Q: Which surface does this antibody Fv cover on its target, a DUF6140 family protein from Bacteroidales?

The target sequence is: MALFKVSVIRSYRGPSVVIEPGMSVQVSQFQLIDPVCFNGGQSVQDAFMRIYGIDLKKAGLLNVAYLRSERIG

The starting design is: VH: QVQLVQSGAEVRKPGASTKVSCKASGYGVEYATFHWVRQAPGQGLEWMGIIDYRFGTTTYAQKLQGRVTMTRDTSTSTVYMELSSLRSEDTAVYYCARNNVEPPYPNDGFAYWGQGTLVTVSS VL: QSVLTQPSSVSGTPGQRVTISCSGSSSNIGVFLVNWYQQLPGTAPKLLIYGNSNRPSGVPDRFSGSKSGTSASLAISGLQSEDEADYYCAAVDISTASFVFGGGTKLTVL

Predicted structure:
């Protein structure tokens, strides 16, 4: 299992969603693929929903223009 | 204009090693993961393993563990696959492949493939 | 030995619709997305479908993918002679901690 930190790297302000640099989640997975890309980014989507109440997929923010992954364990 | 260009065909004897290169260019190479996939003559595709380009960390197919090594050289944008203790069953075309990391639809599909490298193991 | 099972061959005539099945389990297709690859004779594979049903740019809309339970299906409508190729489903398999390909299906256009 690998542990990743997925951070917001670009601000977005929309009608129902705001994200800013400094927001982050941690996700674990057994594959070394970027969590934003792995399995449709589902672990990142679920973590942002759980921690921030943000639906990244609905807002069109689940991608590498807004999110950066780094392996931390 | 992502491109993966592989090294040329090789002939090796049983017990030797082979090292195949895959030079990458285009958007997002540093964030991509690279896969090696082989195909024996007349057979299907077999996944061999994955390397994270940025950190060089790897996971190998269990049946190849101990014989395969994947590395990368960030100064030349090249990934490598080395297979040791070659057997006749290792005769195959070896492909490198990587995922798409471009917005808006990054995914884990093998979106880009090299042209393939035939490695023939014969006595 | 593939953990994803495909028919070894299917055939059809120009203009018809064919489907290629891919049977897996709860350790792969049941929990992970399915990708499909087309391999034309003498060429490298090409990503045809990702994320169960999405087409990469340049793939005609007559190719479609779907998933139900632990099985996936590739459908090709309006069959053309250039569709004659090998087709592979693929998914992550947790039990082997790897990506796995189906055994492949040779499509013949009669």

A: It covers mostly loops: a hydrophobic patch of target F30, I33, C37 and F38 bordered by N39, and a stretch from N63 to the strand residue R68. All structures here are computed, and every statement about binding rests on prediction, not measurement. Binder residues carry HC or LC for heavy or light chain, and numbering is sequential along each chain.

Q: What happens in the first trial, with HC T58N and LC V31I?

A: HC T58 only grazes target L32, as LC V31 does target N39. Predicted binding is about the same, so the start remains the working design. Both replacements stay at the fringe, which may be why they matter little, although HC F55 gains contact with target E70.

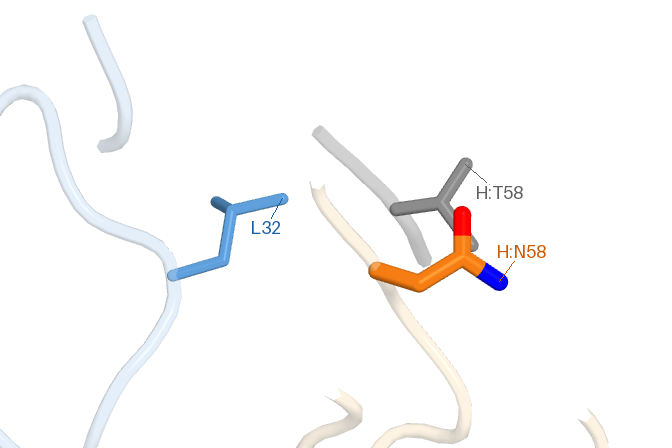
HC T58N is shown by target L32, with the old side chain gray, the new one orange and the target blue. The close-ups each come from a single predicted structure, whose polar contacts are dashed; the text follows the consensus of the predictions, so the two can differ.

Q: What about HC D52N, HC D108S and LC V31L?

A: HC D52 brushes target L32, and LC V31 brushes N39. HC D108 makes a backbone-to-backbone hydrogen bond with target C37, rests against F38 and hydrogen-bonds to the N39 backbone. The combination is predicted to weaken binding greatly and is dropped. No reliable pose emerges, so disruption around HC D108 is only a possible cause.

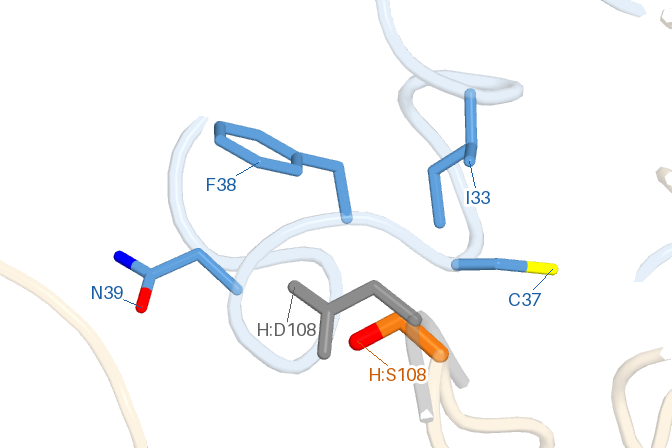
HC D108S is shown with target I33, C37, F38 and N39.

Q: How do HC T33S and HC G56D fare?

A: HC T33 lies against target I33, while HC G56 has no lasting contact. The pair is predicted to strengthen binding and joins the working design. HC S33 still meets target I33, and HC D56 makes no steady contact. Elsewhere HC F55 gains target F4 and S69, while HC P103 loses A65 and LC F99 loses I33. The benefit may be indirect, and neither mutation can be credited alone.

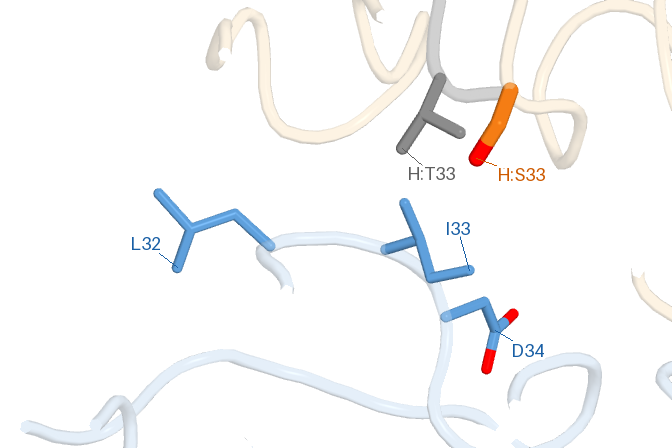
HC T33S is shown with target L32, I33 and D34.

Q: And HC Y31W, HC P104G and HC D108N?

A: HC Y31 touches target V64 and R68, hydrogen-bonding to the latter. HC P104 has no steady partner, and HC D108 bonds to the target backbone at C37 and N39. Predicted binding is much weaker, and the working design stands. With no trustworthy pose, contacts cannot explain the loss.

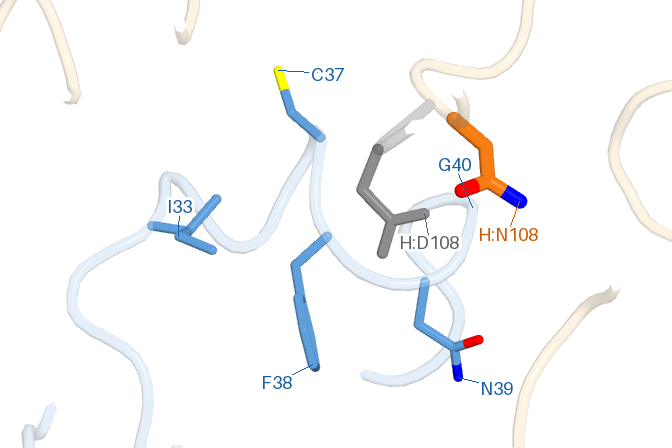
HC D108N is shown with target I33 and C37 through G40.

Q: What comes of HC Y27F, HC D108Y and LC S98M?

A: HC Y27 skims target V64, LC S98 skims Q31, and HC D108 holds the C37 and N39 backbone. These mutations are predicted to diminish binding sharply and are set aside. The pose shifts: HC Y108 lies against target G40, and the other new residues lack steady contacts. HC D52 and HC F55 reach target D34, but HC Y31 loses R68 and HC S33 loses I33. A bulky ring may not fit where aspartate bonds to the loop.

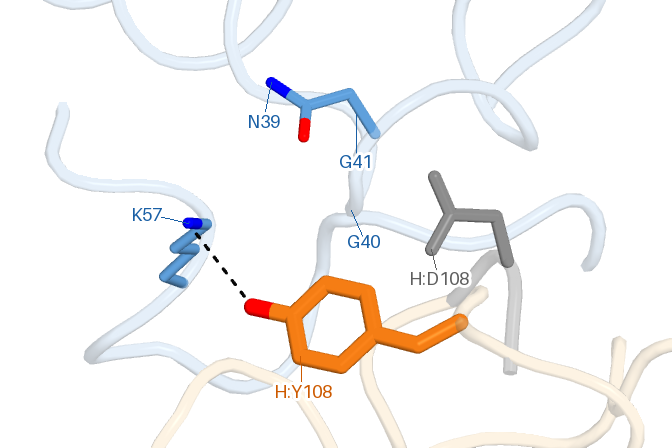
HC D108Y is shown with target N39, G40, G41 and K57, the old binder overlaid on the new pose.

Q: What do HC F55I, LC L33F and LC V92L do?

A: HC F55 rests on target F4, S69 and E70. LC L33 touches target N39 and bonds to it through its own backbone, and LC V92 meets F30 and F38. Predicted binding is far weaker, so none is kept. The complex cannot be placed with confidence; the larger LC side chains might crowd the patch.

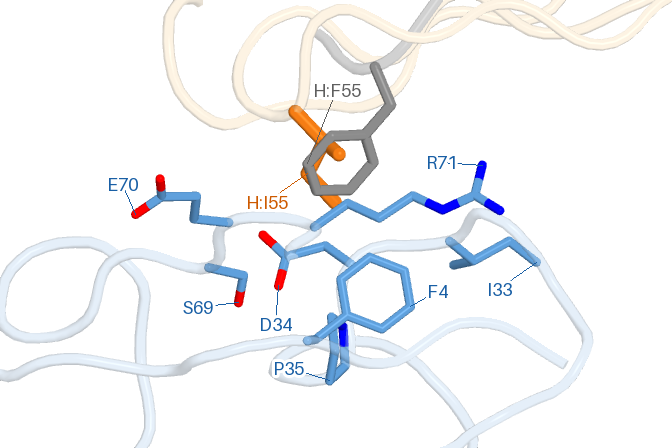
HC F55I is shown with target residues including F4, S69 and E70.

Q: How about HC D52P, HC R54E and HC P104G?

A: HC D52 grazes target L32 through D34, and HC P104 has no steady contact. HC R54 forms a salt bridge with target D34 but sits near the like-charged R68. The set is predicted to weaken binding greatly and is discarded. In a shifted pose, HC E54 pairs with target R68, HC P52 has no steady partner and HC G104 brushes G60, L62 and N63. Despite gains elsewhere, HC F55 loses target F4, HC P103 loses N63 and HC D108 loses its C37 bond. The new salt bridge apparently cannot offset the rearrangement.

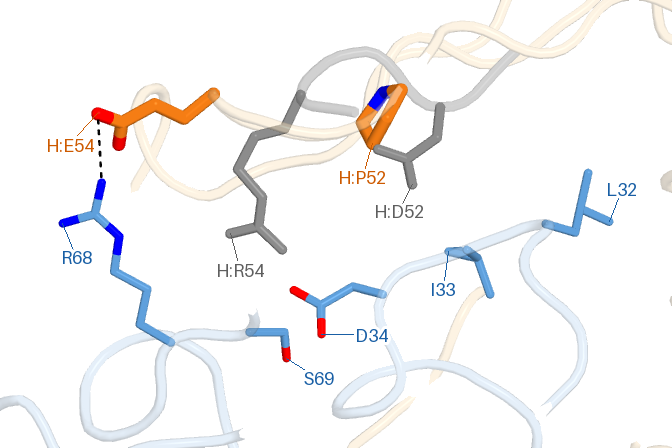
HC R54E and HC D52P are shown with target L32, I33, D34, R68 and S69.

Q: What follows from HC S33N, HC I50V and HC F55P?

A: HC S33 contacts target I33, HC I50 just reaches Q31 and I33, and HC F55 covers F4, S69 and E70. Predicted binding is essentially unchanged, and the working design stays. HC P55 gives up those contacts, but HC N33 keeps target I33 and HC V50 settles against L32 and I33. HC W47 and LC F99 join them there, so this hydrophobic packing may compensate.

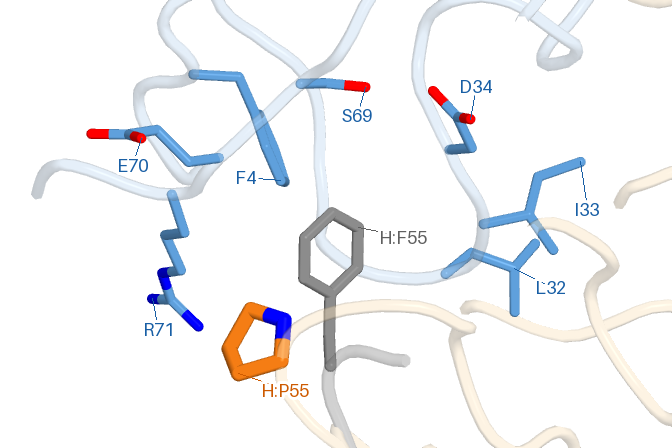
HC F55P is shown with target residues including F4, L32, I33, S69 and E70.

Q: And HC D108E, LC V31A and LC L33S?

A: HC D108 bonds to target C37 and N39, LC V31 grazes N39, and LC L33 both touches and bonds to N39. Predicted binding is weaker, so these are left behind. HC E108 keeps the bonds and adds target F38, LC A31 stays marginal, and LC S33 trades packing for another hydrogen bond to N39. LC F32 loses target F30 and N39, suggesting that added polar contact does not replace the lost packing.

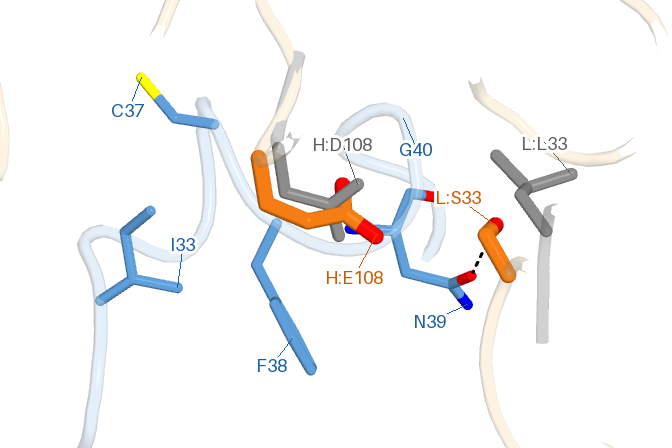
HC D108E and LC L33S are shown with target I33 and C37 through G40.

Q: What is the effect of HC P103T and LC A97V?

A: HC P103 leans on target N63, while LC A97 touches F30 and bonds through its backbone to Q31. The pair is predicted to diminish binding and is not adopted. Both replacements keep the packing, but the bond to target Q31 disappears and HC Y31 loses R68. Losing proline may also loosen CDR-H3.

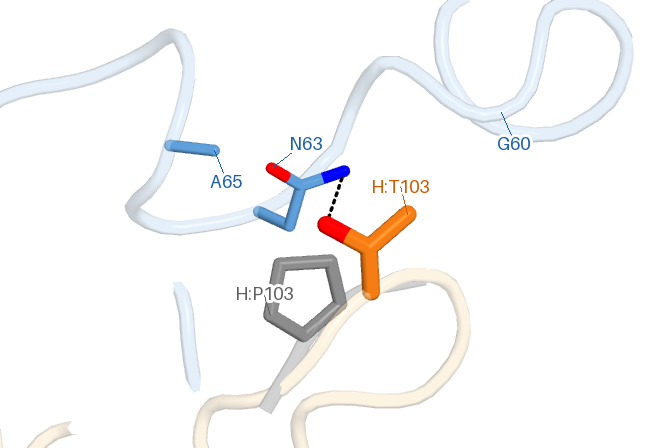
HC P103T is shown with target G60, N63 and A65.

Q: Where do HC V29F, HC Y53I and HC N107H lead?

A: HC V29 and HC Y53 have no steady target contact, and HC N107 only brushes target C37. Together the mutations are predicted to boost binding, and all enter the working design. The new residues touch no more than the old, and HC Y31 loses target R68, so the contacts do not explain the gain.

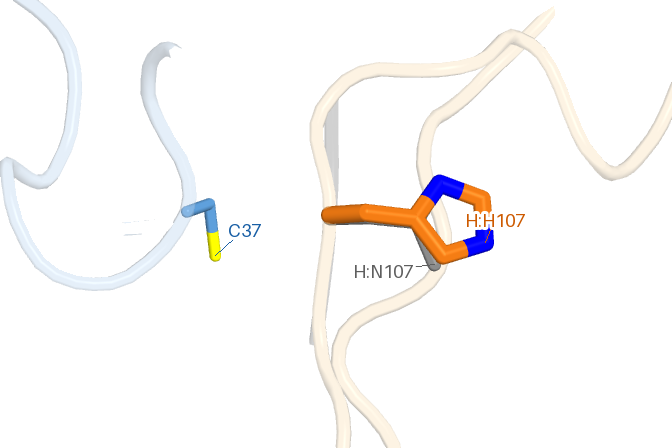
HC N107H is shown with target C37.

Q: What about HC P103N, LC F32L and LC A97M?

A: HC P103 meets target N63, LC F32 spans F30, F38 and N39, and LC A97 touches F30. Predicted binding is much weaker, and the working design is retained. HC N103 hydrogen-bonds to target N63 and LC M97 keeps F30, but LC L32 and LC V92 both lose F30. Poorer coverage of that ring, a looser CDR-H3 or both may contribute.

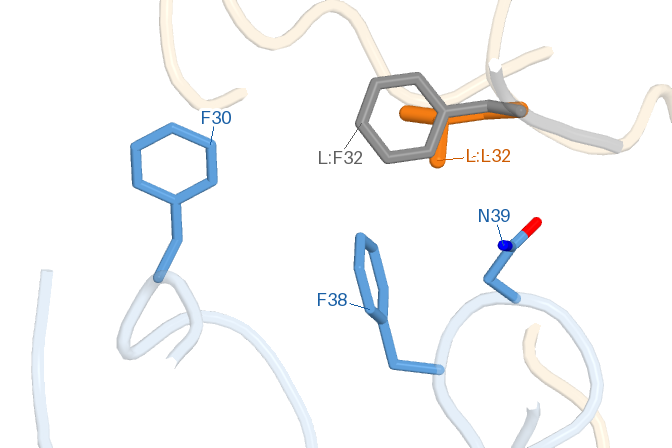
LC F32L is shown with target F30, F38 and N39.

Q: How does the trial of HC F55E, LC V31T and LC F32M go?

A: HC F55 lies on target F4, S69 and E70, LC V31 skims N39, and LC F32 covers F30, F38 and N39. Predicted binding holds about level, and nothing is carried forward. HC E55 and LC T31 make only glancing contacts, LC M32 keeps target F38 and N39, and HC D108 loses its N39 bond. New packing of HC W47 and LC F99 on target L32, and of HC R54 on R68, may balance the losses.

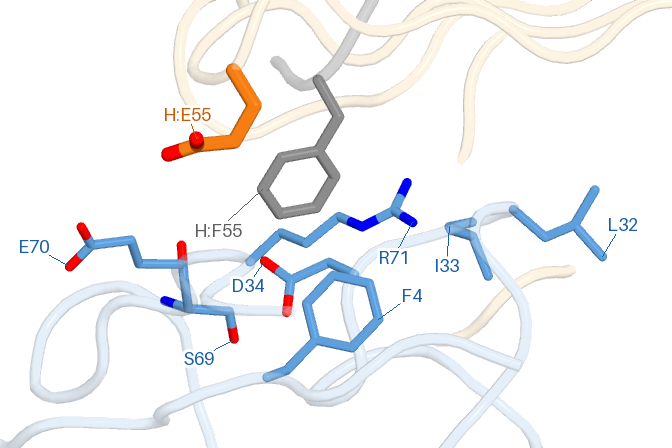
HC F55E is shown with target residues including F4, S69, E70 and R71.

Q: And HC V101T with LC F32S?

A: HC V101 grazes target C37 and V64, and LC F32 sits against F30, F38 and N39. The pair is predicted to weaken binding substantially and is dropped. HC T101 keeps the same light contacts, while LC S32 merely brushes target N39. Serine is probably too small and polar to cover the aromatic patch, though its effect is not isolated.

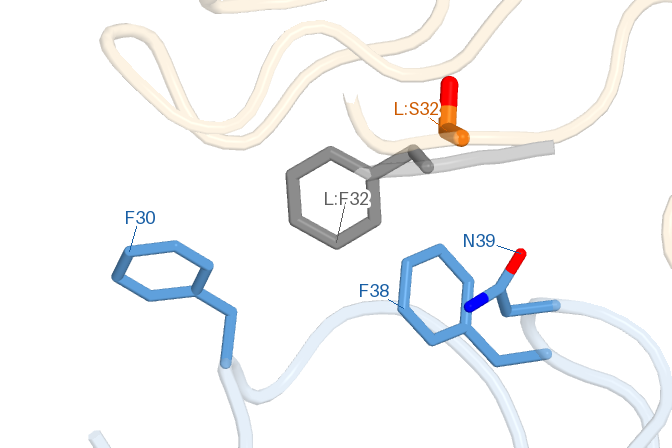
LC F32S is shown with target F30, F38 and N39.

Q: What happens with HC P103L and LC V31F?

A: HC P103 rests on target N63, and LC V31 scarcely reaches N39. Predicted binding is far weaker, so neither is kept. HC L103 touches target N63 and A65, and LC F31 remains peripheral. These contacts do not account for the drop, but a need for proline's rigidity would fit the threonine and asparagine variants too.

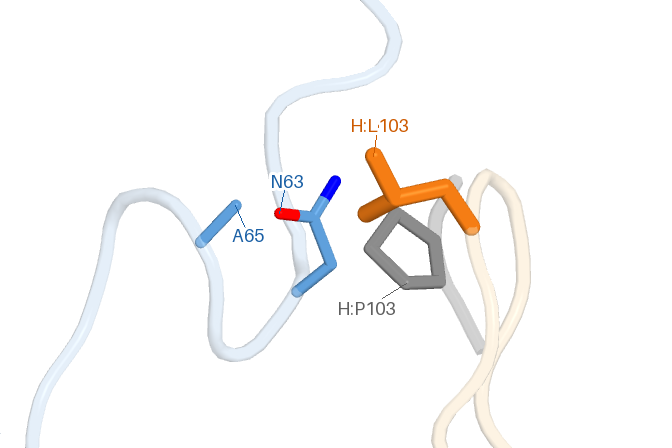
HC P103L is shown with target N63 and A65.

Q: What do HC Y31D, HC P106K and HC D108G bring?

A: HC Y31 touches target V64, HC P106 nestles against C37, L62 and N63, and HC D108 bonds to C37 and N39. The set is predicted to diminish binding greatly and is rejected. No dependable pose results. New charges at packing sites and a more flexible CDR-H3 are plausible causes.

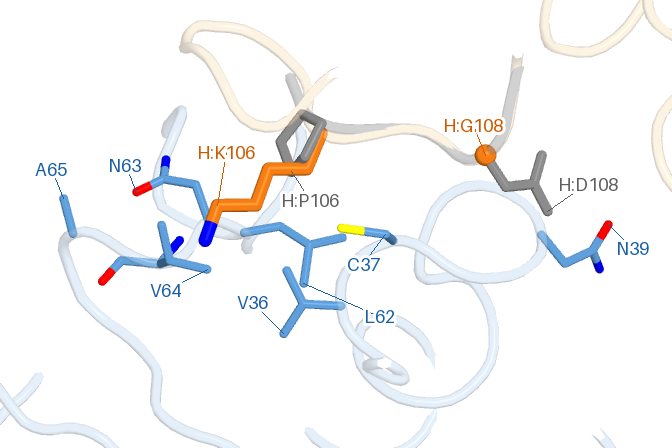
HC P106K and HC D108G are overlaid on the earlier pose, with target residues including C37, N39, L62 and N63.

Q: Which design comes out best overall?

A: It is the working design carrying HC V29F, HC T33S, HC Y53I, HC G56D and HC N107H. Its predicted binding is much stronger than the start's, and its interface is modelled with moderate confidence.

Its sequence is: VH: QVQLVQSGAEVRKPGASTKVSCKASGYGFEYASFHWVRQAPGQGLEWMGIIDIRFDTTTYAQKLQGRVTMTRDTSTSTVYMELSSLRSEDTAVYYCARNNVEPPYPHDGFAYWGQGTLVTVSS VL: QSVLTQPSSVSGTPGQRVTISCSGSSSNIGVFLVNWYQQLPGTAPKLLIYGNSNRPSGVPDRFSGSKSGTSASLAISGLQSEDEADYYCAAVDISTASFVFGGGTKLTVL

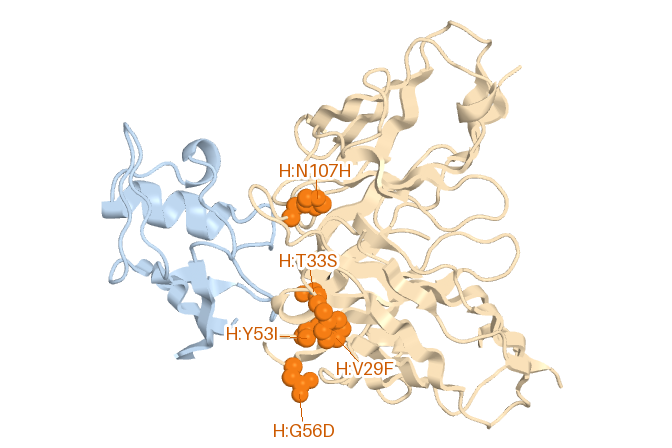
The final complex is shown with the target pale blue, the binder pale orange and side chains that differ from the start as orange spheres.

Q: What does this target want from a binder?

A: The predictions favor hydrophobic cover over the target's F30 and F38 patch from LC F32, LC V92, LC I94 and LC A97, with LC L33 against target N39. LC position 32 seems to suit a sizeable nonpolar side chain: methionine is tolerated in one combination, whereas designs with leucine or serine fare poorly.

In CDR-H3 they favor HC P103, HC P104 and HC P106 around target N63, and HC D108 bonding to the backbone of C37 and N39. In the other HC loops, the favored design has a small HC S33 on target I33, an aromatic HC Y31 on V64 and a positive HC R54 facing D34. HC F55 appears replaceable when packing on target L32 increases.

The predictions argue against replacing the CDR-H3 prolines, HC D108 or LC L33, and against giving up packing for an extra polar bond. Because every trial combines mutations, these preferences for single positions remain inferences.